Student: The target is the UPF0235 protein C7457_0138 from Thermovibrio, and the site spans helix, strand and loop residues. The binder is a 68-residue minibinder.

Target sequence: MLQVRRRKEGIEIEVKLQPKASRNRVEKVEAGRLKVKVTVPPEGGKANKALIELLSKELKVPKSSISIVSGQTSRVKRVLIEDIDFAYLQKKLGVEVEEIS

Starting binder sequence: SLLAELRRARSTVEREKEEVSQALREVRENPGKYGFLEAELIAARFSINRSLDTLNDLIEATERAEAQ

Predicted starting complex, target first:
């Protein structure tokens, strides 16, 4: 199950990002985190930008609704998505979610 | 310059987002009095985020054009 946290401005998830993959893809949930592959290299914030663009497309929300709140240089990132609820997240990603504190 | 104008526009819209976000926090702290406004403020913030996407795209395109 994808572990999610409520925050004042939205929902926070953990993402495990794999750069230099063969294609951009939201993968399965692994160890409570959303596994995401992007084709771009990690340097210069390119992988973070590609992550935000991919999540924006998958969730049908503006890129500016999505921010990386920690782990900017780590493969494990905490990502905030504004103005959605858990049901919307489950529907758009096709995953079950579990609220944690 | 064009880039400077676009960046100023983005700063203005970012400030607007901050104001709407503050209003939304106040609404959520007083749902009995203001709860009927929450959906509209969420819609407003969503619209502001779309505008920020457009401005960011324009700034990036302008930066690319000036780098040529």

Tutor: All structures and binding effects here are computed, not measured. The target presents P62, K63, S64 and S65, the acidic E9, E82 and D83, and the basic K8 and K49. The binder meets them with helices 1 and 2. Each variant is compared with the parent sequence, meaning the best design so far.

Student: What does F46->H do in the binder's helix 2?

Tutor: It ranks about the same. Phenylalanine rests against the target's V61 and P62, whereas histidine keeps only P62. Binder N49 also trades its hydrogen bond to target S65 for simple packing. The parent sequence stays.

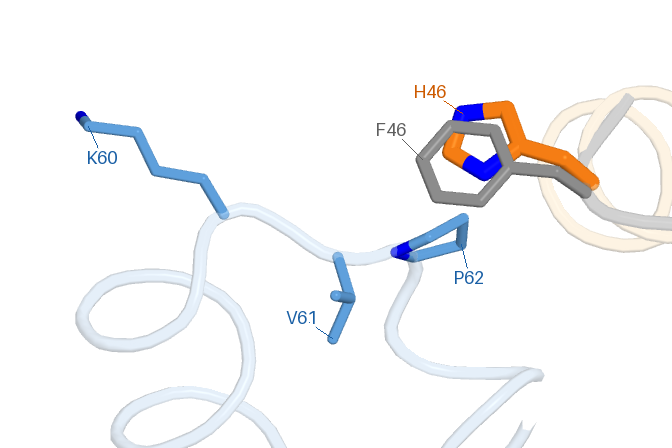
F46->H beside target K60, V61 and P62, with the old side chain gray, the new one orange and target residues blue. Throughout, dashed lines are the polar contacts of just the one model drawn; the text follows the consensus of the predictions, so the two can differ.

Student: And reversing a charge with E40->K?

Tutor: The prediction is essentially level, so E40 stays. Neither side chain at this helix 2 position makes lasting contact with the target, which probably explains the indifference.

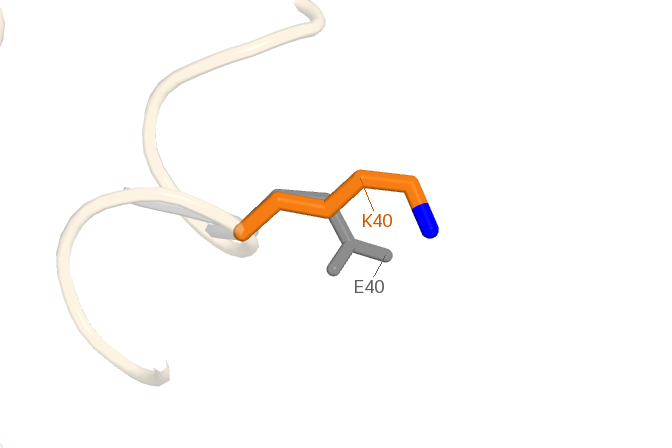
E40->K, with no target residue near enough to draw.

Student: How does N49->H fare?

Tutor: It ranks far worse. On helix 2, asparagine lies against target P62 and S64 and hydrogen-bonds to S65 and E82. Histidine still reaches all of these, but binder K17 and L52 lose their contacts with target S64, and binder F46 loses target V61. The larger ring may disturb its neighbours' fit.

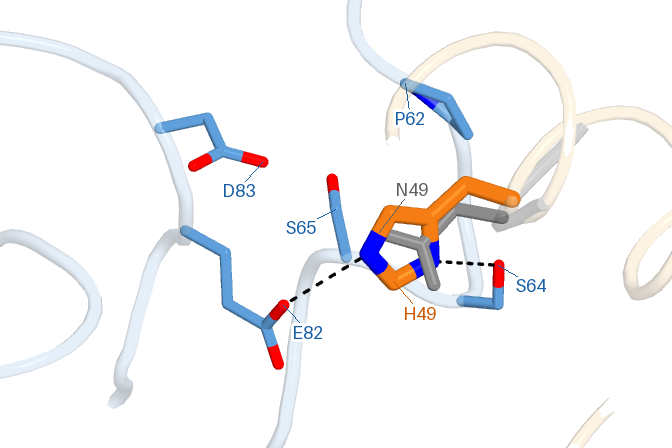
N49->H among target P62, S64, S65 and E82.

Student: What about D57->N, further along that helix?

Tutor: Predicted binding is about unchanged, and D57 remains. A salt bridge to the target's K63 becomes a hydrogen bond, so a neutral polar partner seems sufficient here.

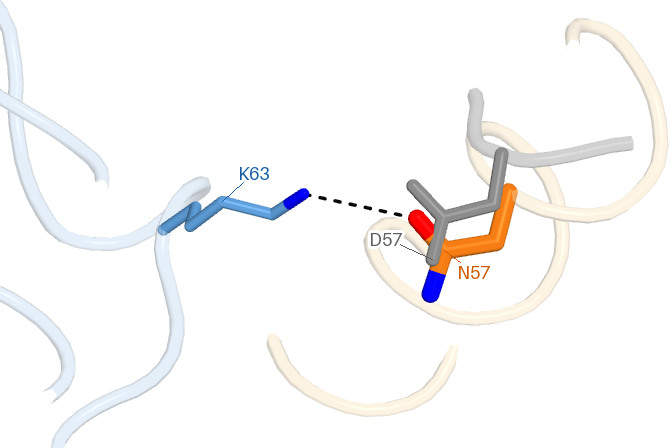
D57->N next to target K63.

Student: What happens with R45->Y?

Tutor: The modelled interaction gets much weaker. Arginine on helix 2 forms salt bridges with target E9 and D83, and with tyrosine the binder cannot be placed reliably. A neutral aromatic ring is probably a poor match for this acidic patch.

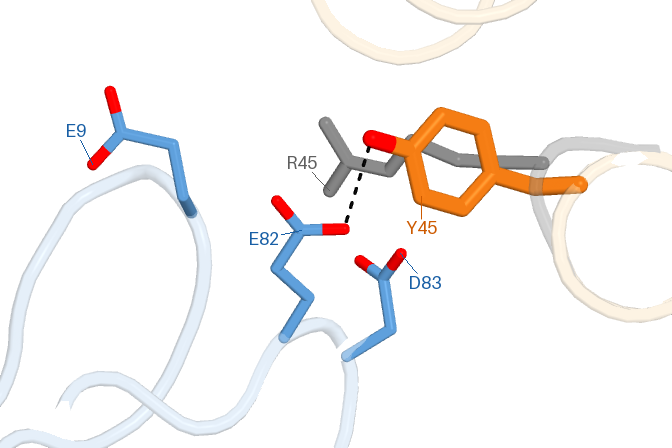
R45->Y with target E9, E82 and D83.

Student: And R25->D, on helix 1?

Tutor: It comes out roughly even and is not kept. Arginine pairs with target E9, while aspartate pairs with the adjacent K8. That new salt bridge may offset the losses, which include binder K17's bond to the target S64 backbone and binder R45's bridge to target E9.

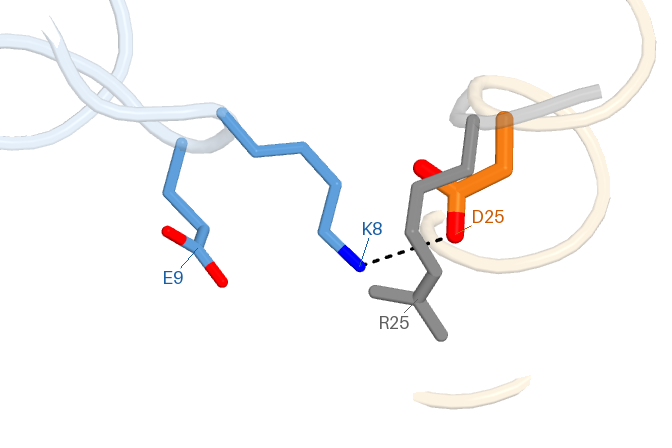
R25->D near target K8 and E9.

Student: How does K17->I + L52->V compare?

Tutor: It falls far behind in the prediction. In the parent sequence, K17 on helix 1 bonds to the target's S64 backbone and pairs with its E82, while L52 on helix 2 leans on target S64. The variant has no dependable bound arrangement. Isoleucine cannot make lysine's polar contacts, but the effects of the two changes cannot be separated.

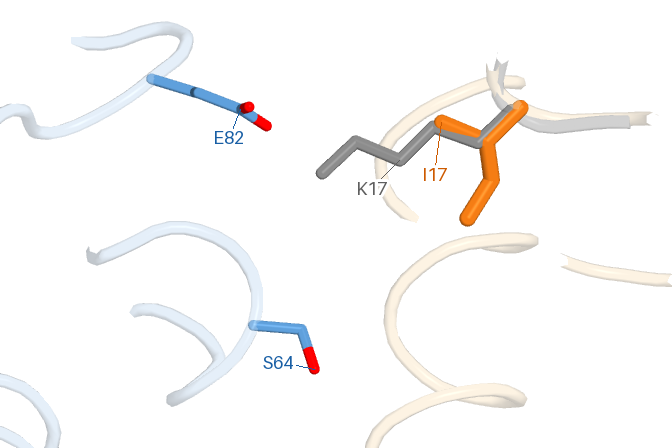
K17->I near target S64 and E82, with the variant overlaid on the parent sequence's pose.

Student: What about F46->W + D53->T, both on helix 2?

Tutor: This pair ranks much worse. Tryptophan keeps target V61 and P62 and adds D83. Binder D53 sits against target P62 and K63, hydrogen-bonding to the K63 and S64 backbone and the S64 side chain. Threonine keeps such bonds but gives up the charge and the P62 contact, and binder K17 and L52 lose target S64. Either change could be responsible.

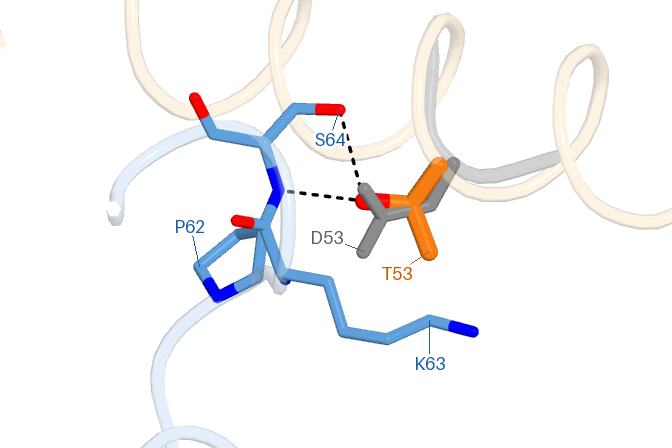
D53->T beside target P62, K63 and S64.

Student: What does D53->N do alone?

Tutor: It is predicted to bind far more weakly, with no trustworthy placement on the target. Asparagine is nearly aspartate's size but neutral, which suggests that the backbone NH groups of target K63 and S64 favor a charged acceptor.

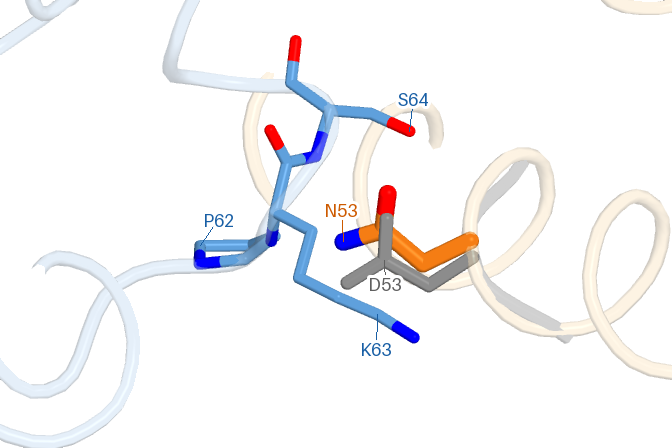
D53->N by target P62, K63 and S64, with the variant superimposed on the parent sequence's pose.

Student: And D53->E?

Tutor: It also ranks far worse, and the hydrogen-bonded arrangement gives way to an uncertain pose. Glutamate keeps the charge but is one carbon longer, so reach apparently matters too.

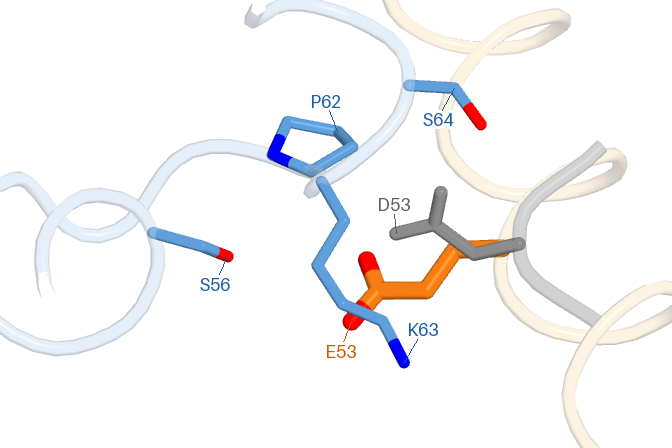
D53->E with target S56, P62, K63 and S64.

Student: What comes of R50->L?

Tutor: It comes out ahead in the prediction and becomes the parent sequence. Both side chains reach from helix 2 to target P62, and compact, nonpolar leucine may suit the proline ring better. Elsewhere, binder R28 gains a salt bridge to target D83, while binder F46 loses target V61.

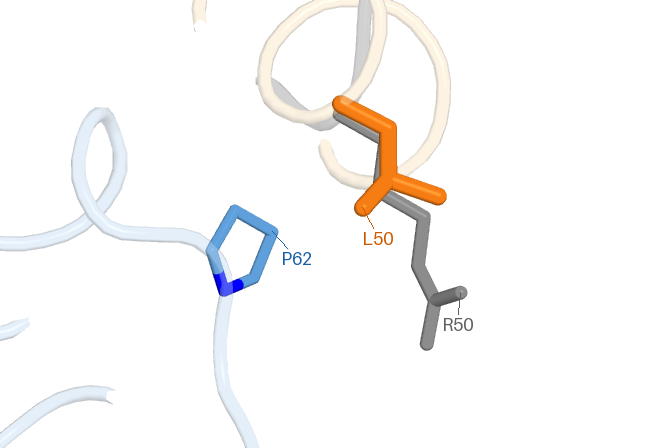
R50->L beside target P62.

Student: And L50->Y at the same position?

Tutor: The modelled interaction gets far weaker, so leucine stays. Tyrosine still meets target P62, but salt bridges disappear between binder R28 and target D83 and between binder R45 and target E82. The bulky ring may shift the binder against the acidic patch.

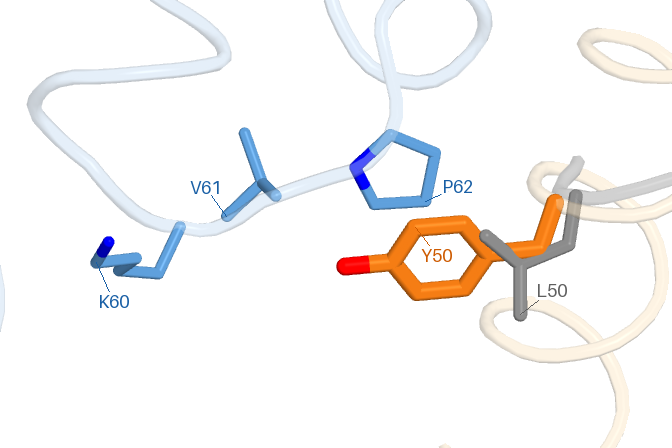
L50->Y near target K60, V61 and P62.

Student: How does L24->I + R45->N do?

Tutor: It ranks much worse. On helix 1, L24 only grazes target D83, and isoleucine makes no lasting contact. Binder R45's salt bridges to target E9, E82 and D83 give way to hydrogen bonds with E82 and D83, and binder K17 loses the target S64 backbone. The missing charge is a plausible cause, though the pair does not isolate it.

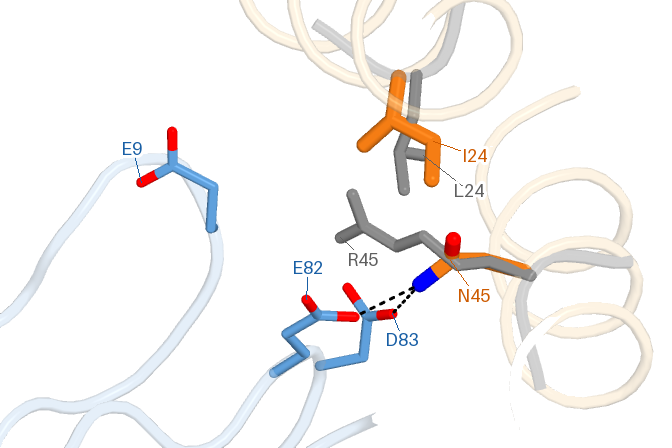
L24->I + R45->N with target E9, E82 and D83.

Student: What does F46->H do now that the binder carries L50?

Tutor: Again the ranking hardly moves, and F46 stays. Either ring lies against target P62. Binder E29 gains a salt bridge to target K8, while binder N49 touches target S65 but no longer hydrogen-bonds to it.

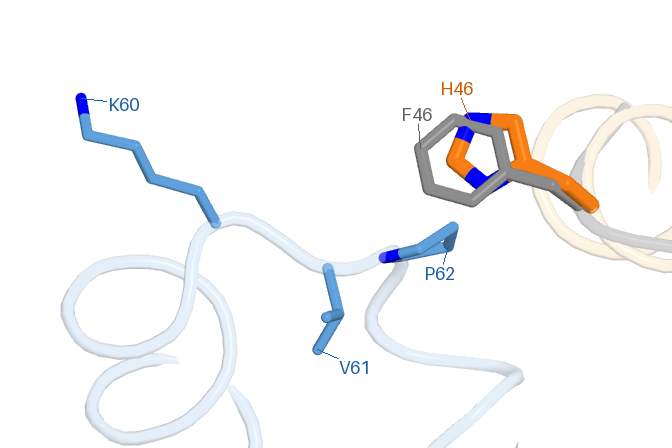
F46->H alongside target K60, V61 and P62.

Student: What about Q22->E?

Tutor: Predicted binding stays about level, so it is not adopted. Neither residue at this helix 1 position steadily engages the target, although a bridge appears between binder E29 and target K8.

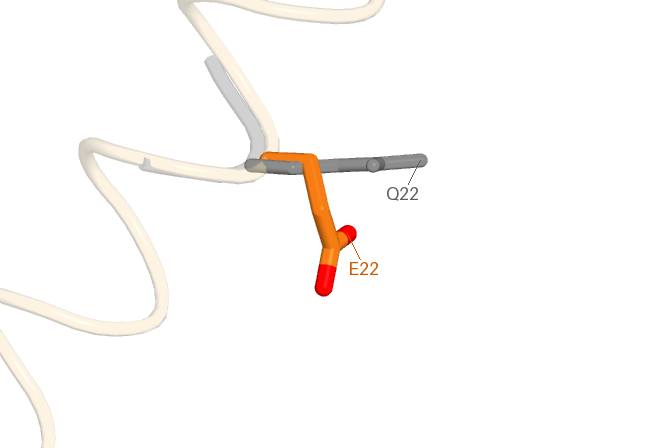
Q22->E, with no target residue within drawing distance.

Student: And S21->T + A44->K?

Tutor: This variant is predicted to bind more tightly, and both changes enter the parent sequence. Serine and threonine on helix 1 alike just brush target E9, and position 44 on helix 2 has no persistent target contact before or after. The contacts do not explain the gain, and neither change can be credited alone.

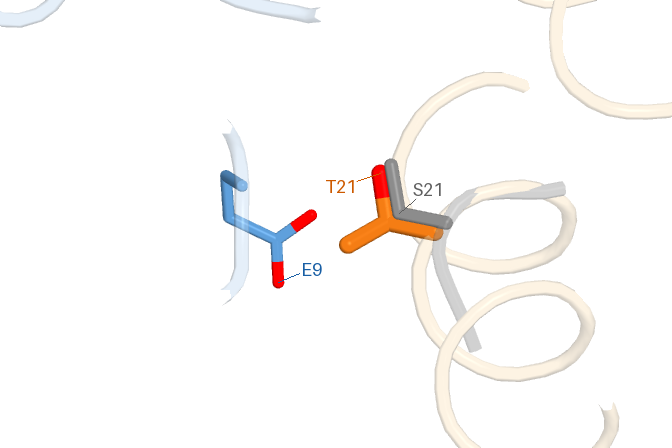
S21->T near target E9.

Student: What happens with R28->D?

Tutor: It comes out behind in the prediction. Arginine on helix 1 bonds to the target's K8 backbone and pairs with its D83, whereas aspartate merely skims K8. Binder R45 also loses its bridges to target E9 and E82. An added negative charge probably sits poorly beside these acids.

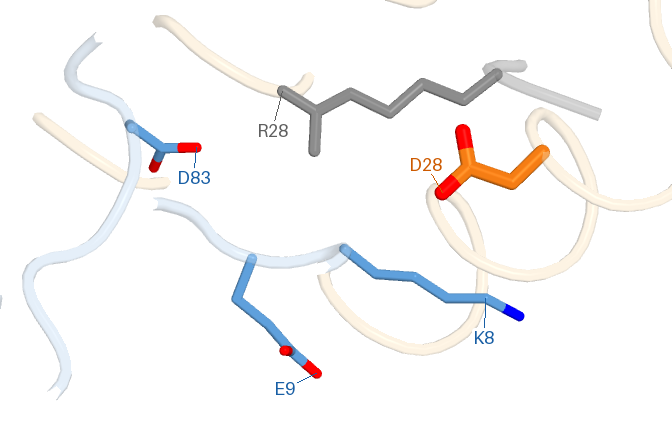
R28->D among target K8, E9 and D83.

Student: How does R45->K + L50->N compare?

Tutor: It ranks about equal, leaving the parent sequence in place. Lysine keeps the bridges to target E82 and D83 but not E9, asparagine still contacts target P62, and binder F46 regains target V61. Retaining positive charge may be what matters at 45, and 50 seems not to require a nonpolar residue, though the changes could mask each other.

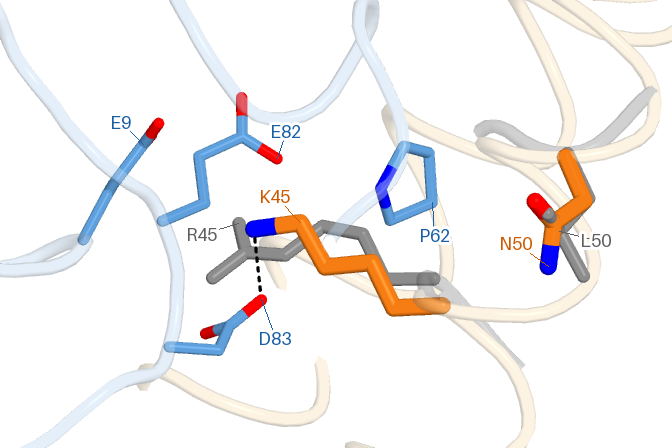
R45->K + L50->N with target E9, P62, E82 and D83.

Student: And D53->K?

Tutor: The modelled interaction gets much weaker, and no reliable pose emerges. Lysine is long and positive, and its side chain cannot accept the hydrogen bonds that aspartate takes from target K63 and S64, which likely explains the loss.

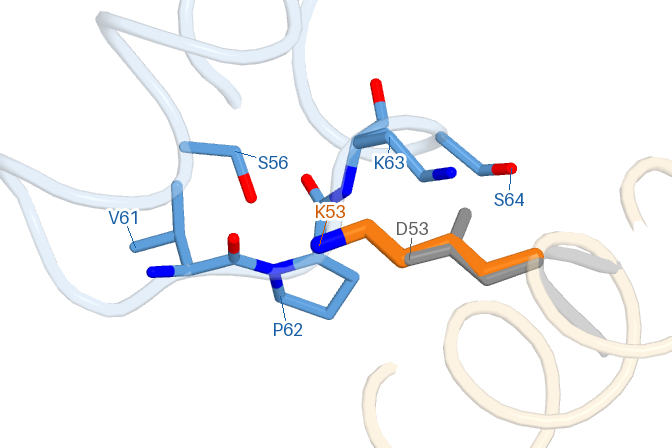
D53->K near target P62, K63 and S64, with the variant overlaid on the parent sequence's pose.

Student: Which design is best overall?

Tutor: The one carrying S21->T + A44->K + R50->L. It ranks far better than the start, and its interface is predicted with confidence.

Final binder sequence: SLLAELRRARSTVEREKEEVTQALREVRENPGKYGFLEAELIAKRFSINLSLDTLNDLIEATERAEAQ

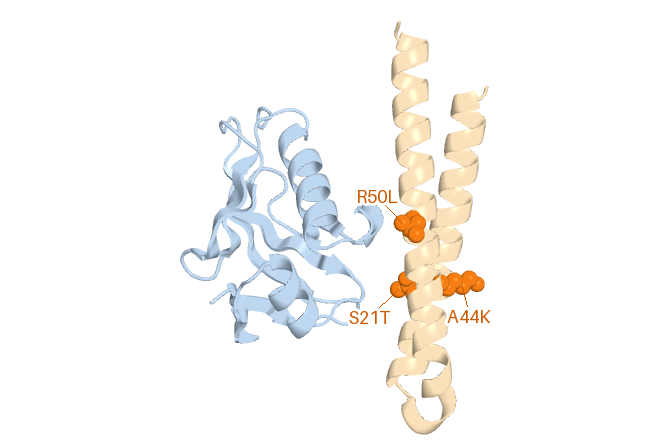
The whole final complex, with the target pale blue, the binder pale orange and side chains that differ from the start as orange spheres.

Student: What does this target want from a binder?

Tutor: The predictions favor aspartate at binder position 53, a short, charged acceptor for the backbone of target K63 and S64. Around target P62, they favor asparagine at binder position 49 and leucine at 50, with phenylalanine or histidine at 46.

They also favor positive side chains facing the target's E9, E82 and D83: arginine at binder position 28, and arginine or perhaps lysine at 45. Binder K17 and L52 are worth keeping, as are T21 and K44, though each pair is only judged together. Binder positions 22, 25, 40 and 57 tolerate the changes tried.

The predictions disfavor altering the length or charge of the binder's D53, placing histidine at 49 or tyrosine at 50, removing the positive charge at 45, and putting an acid at 28.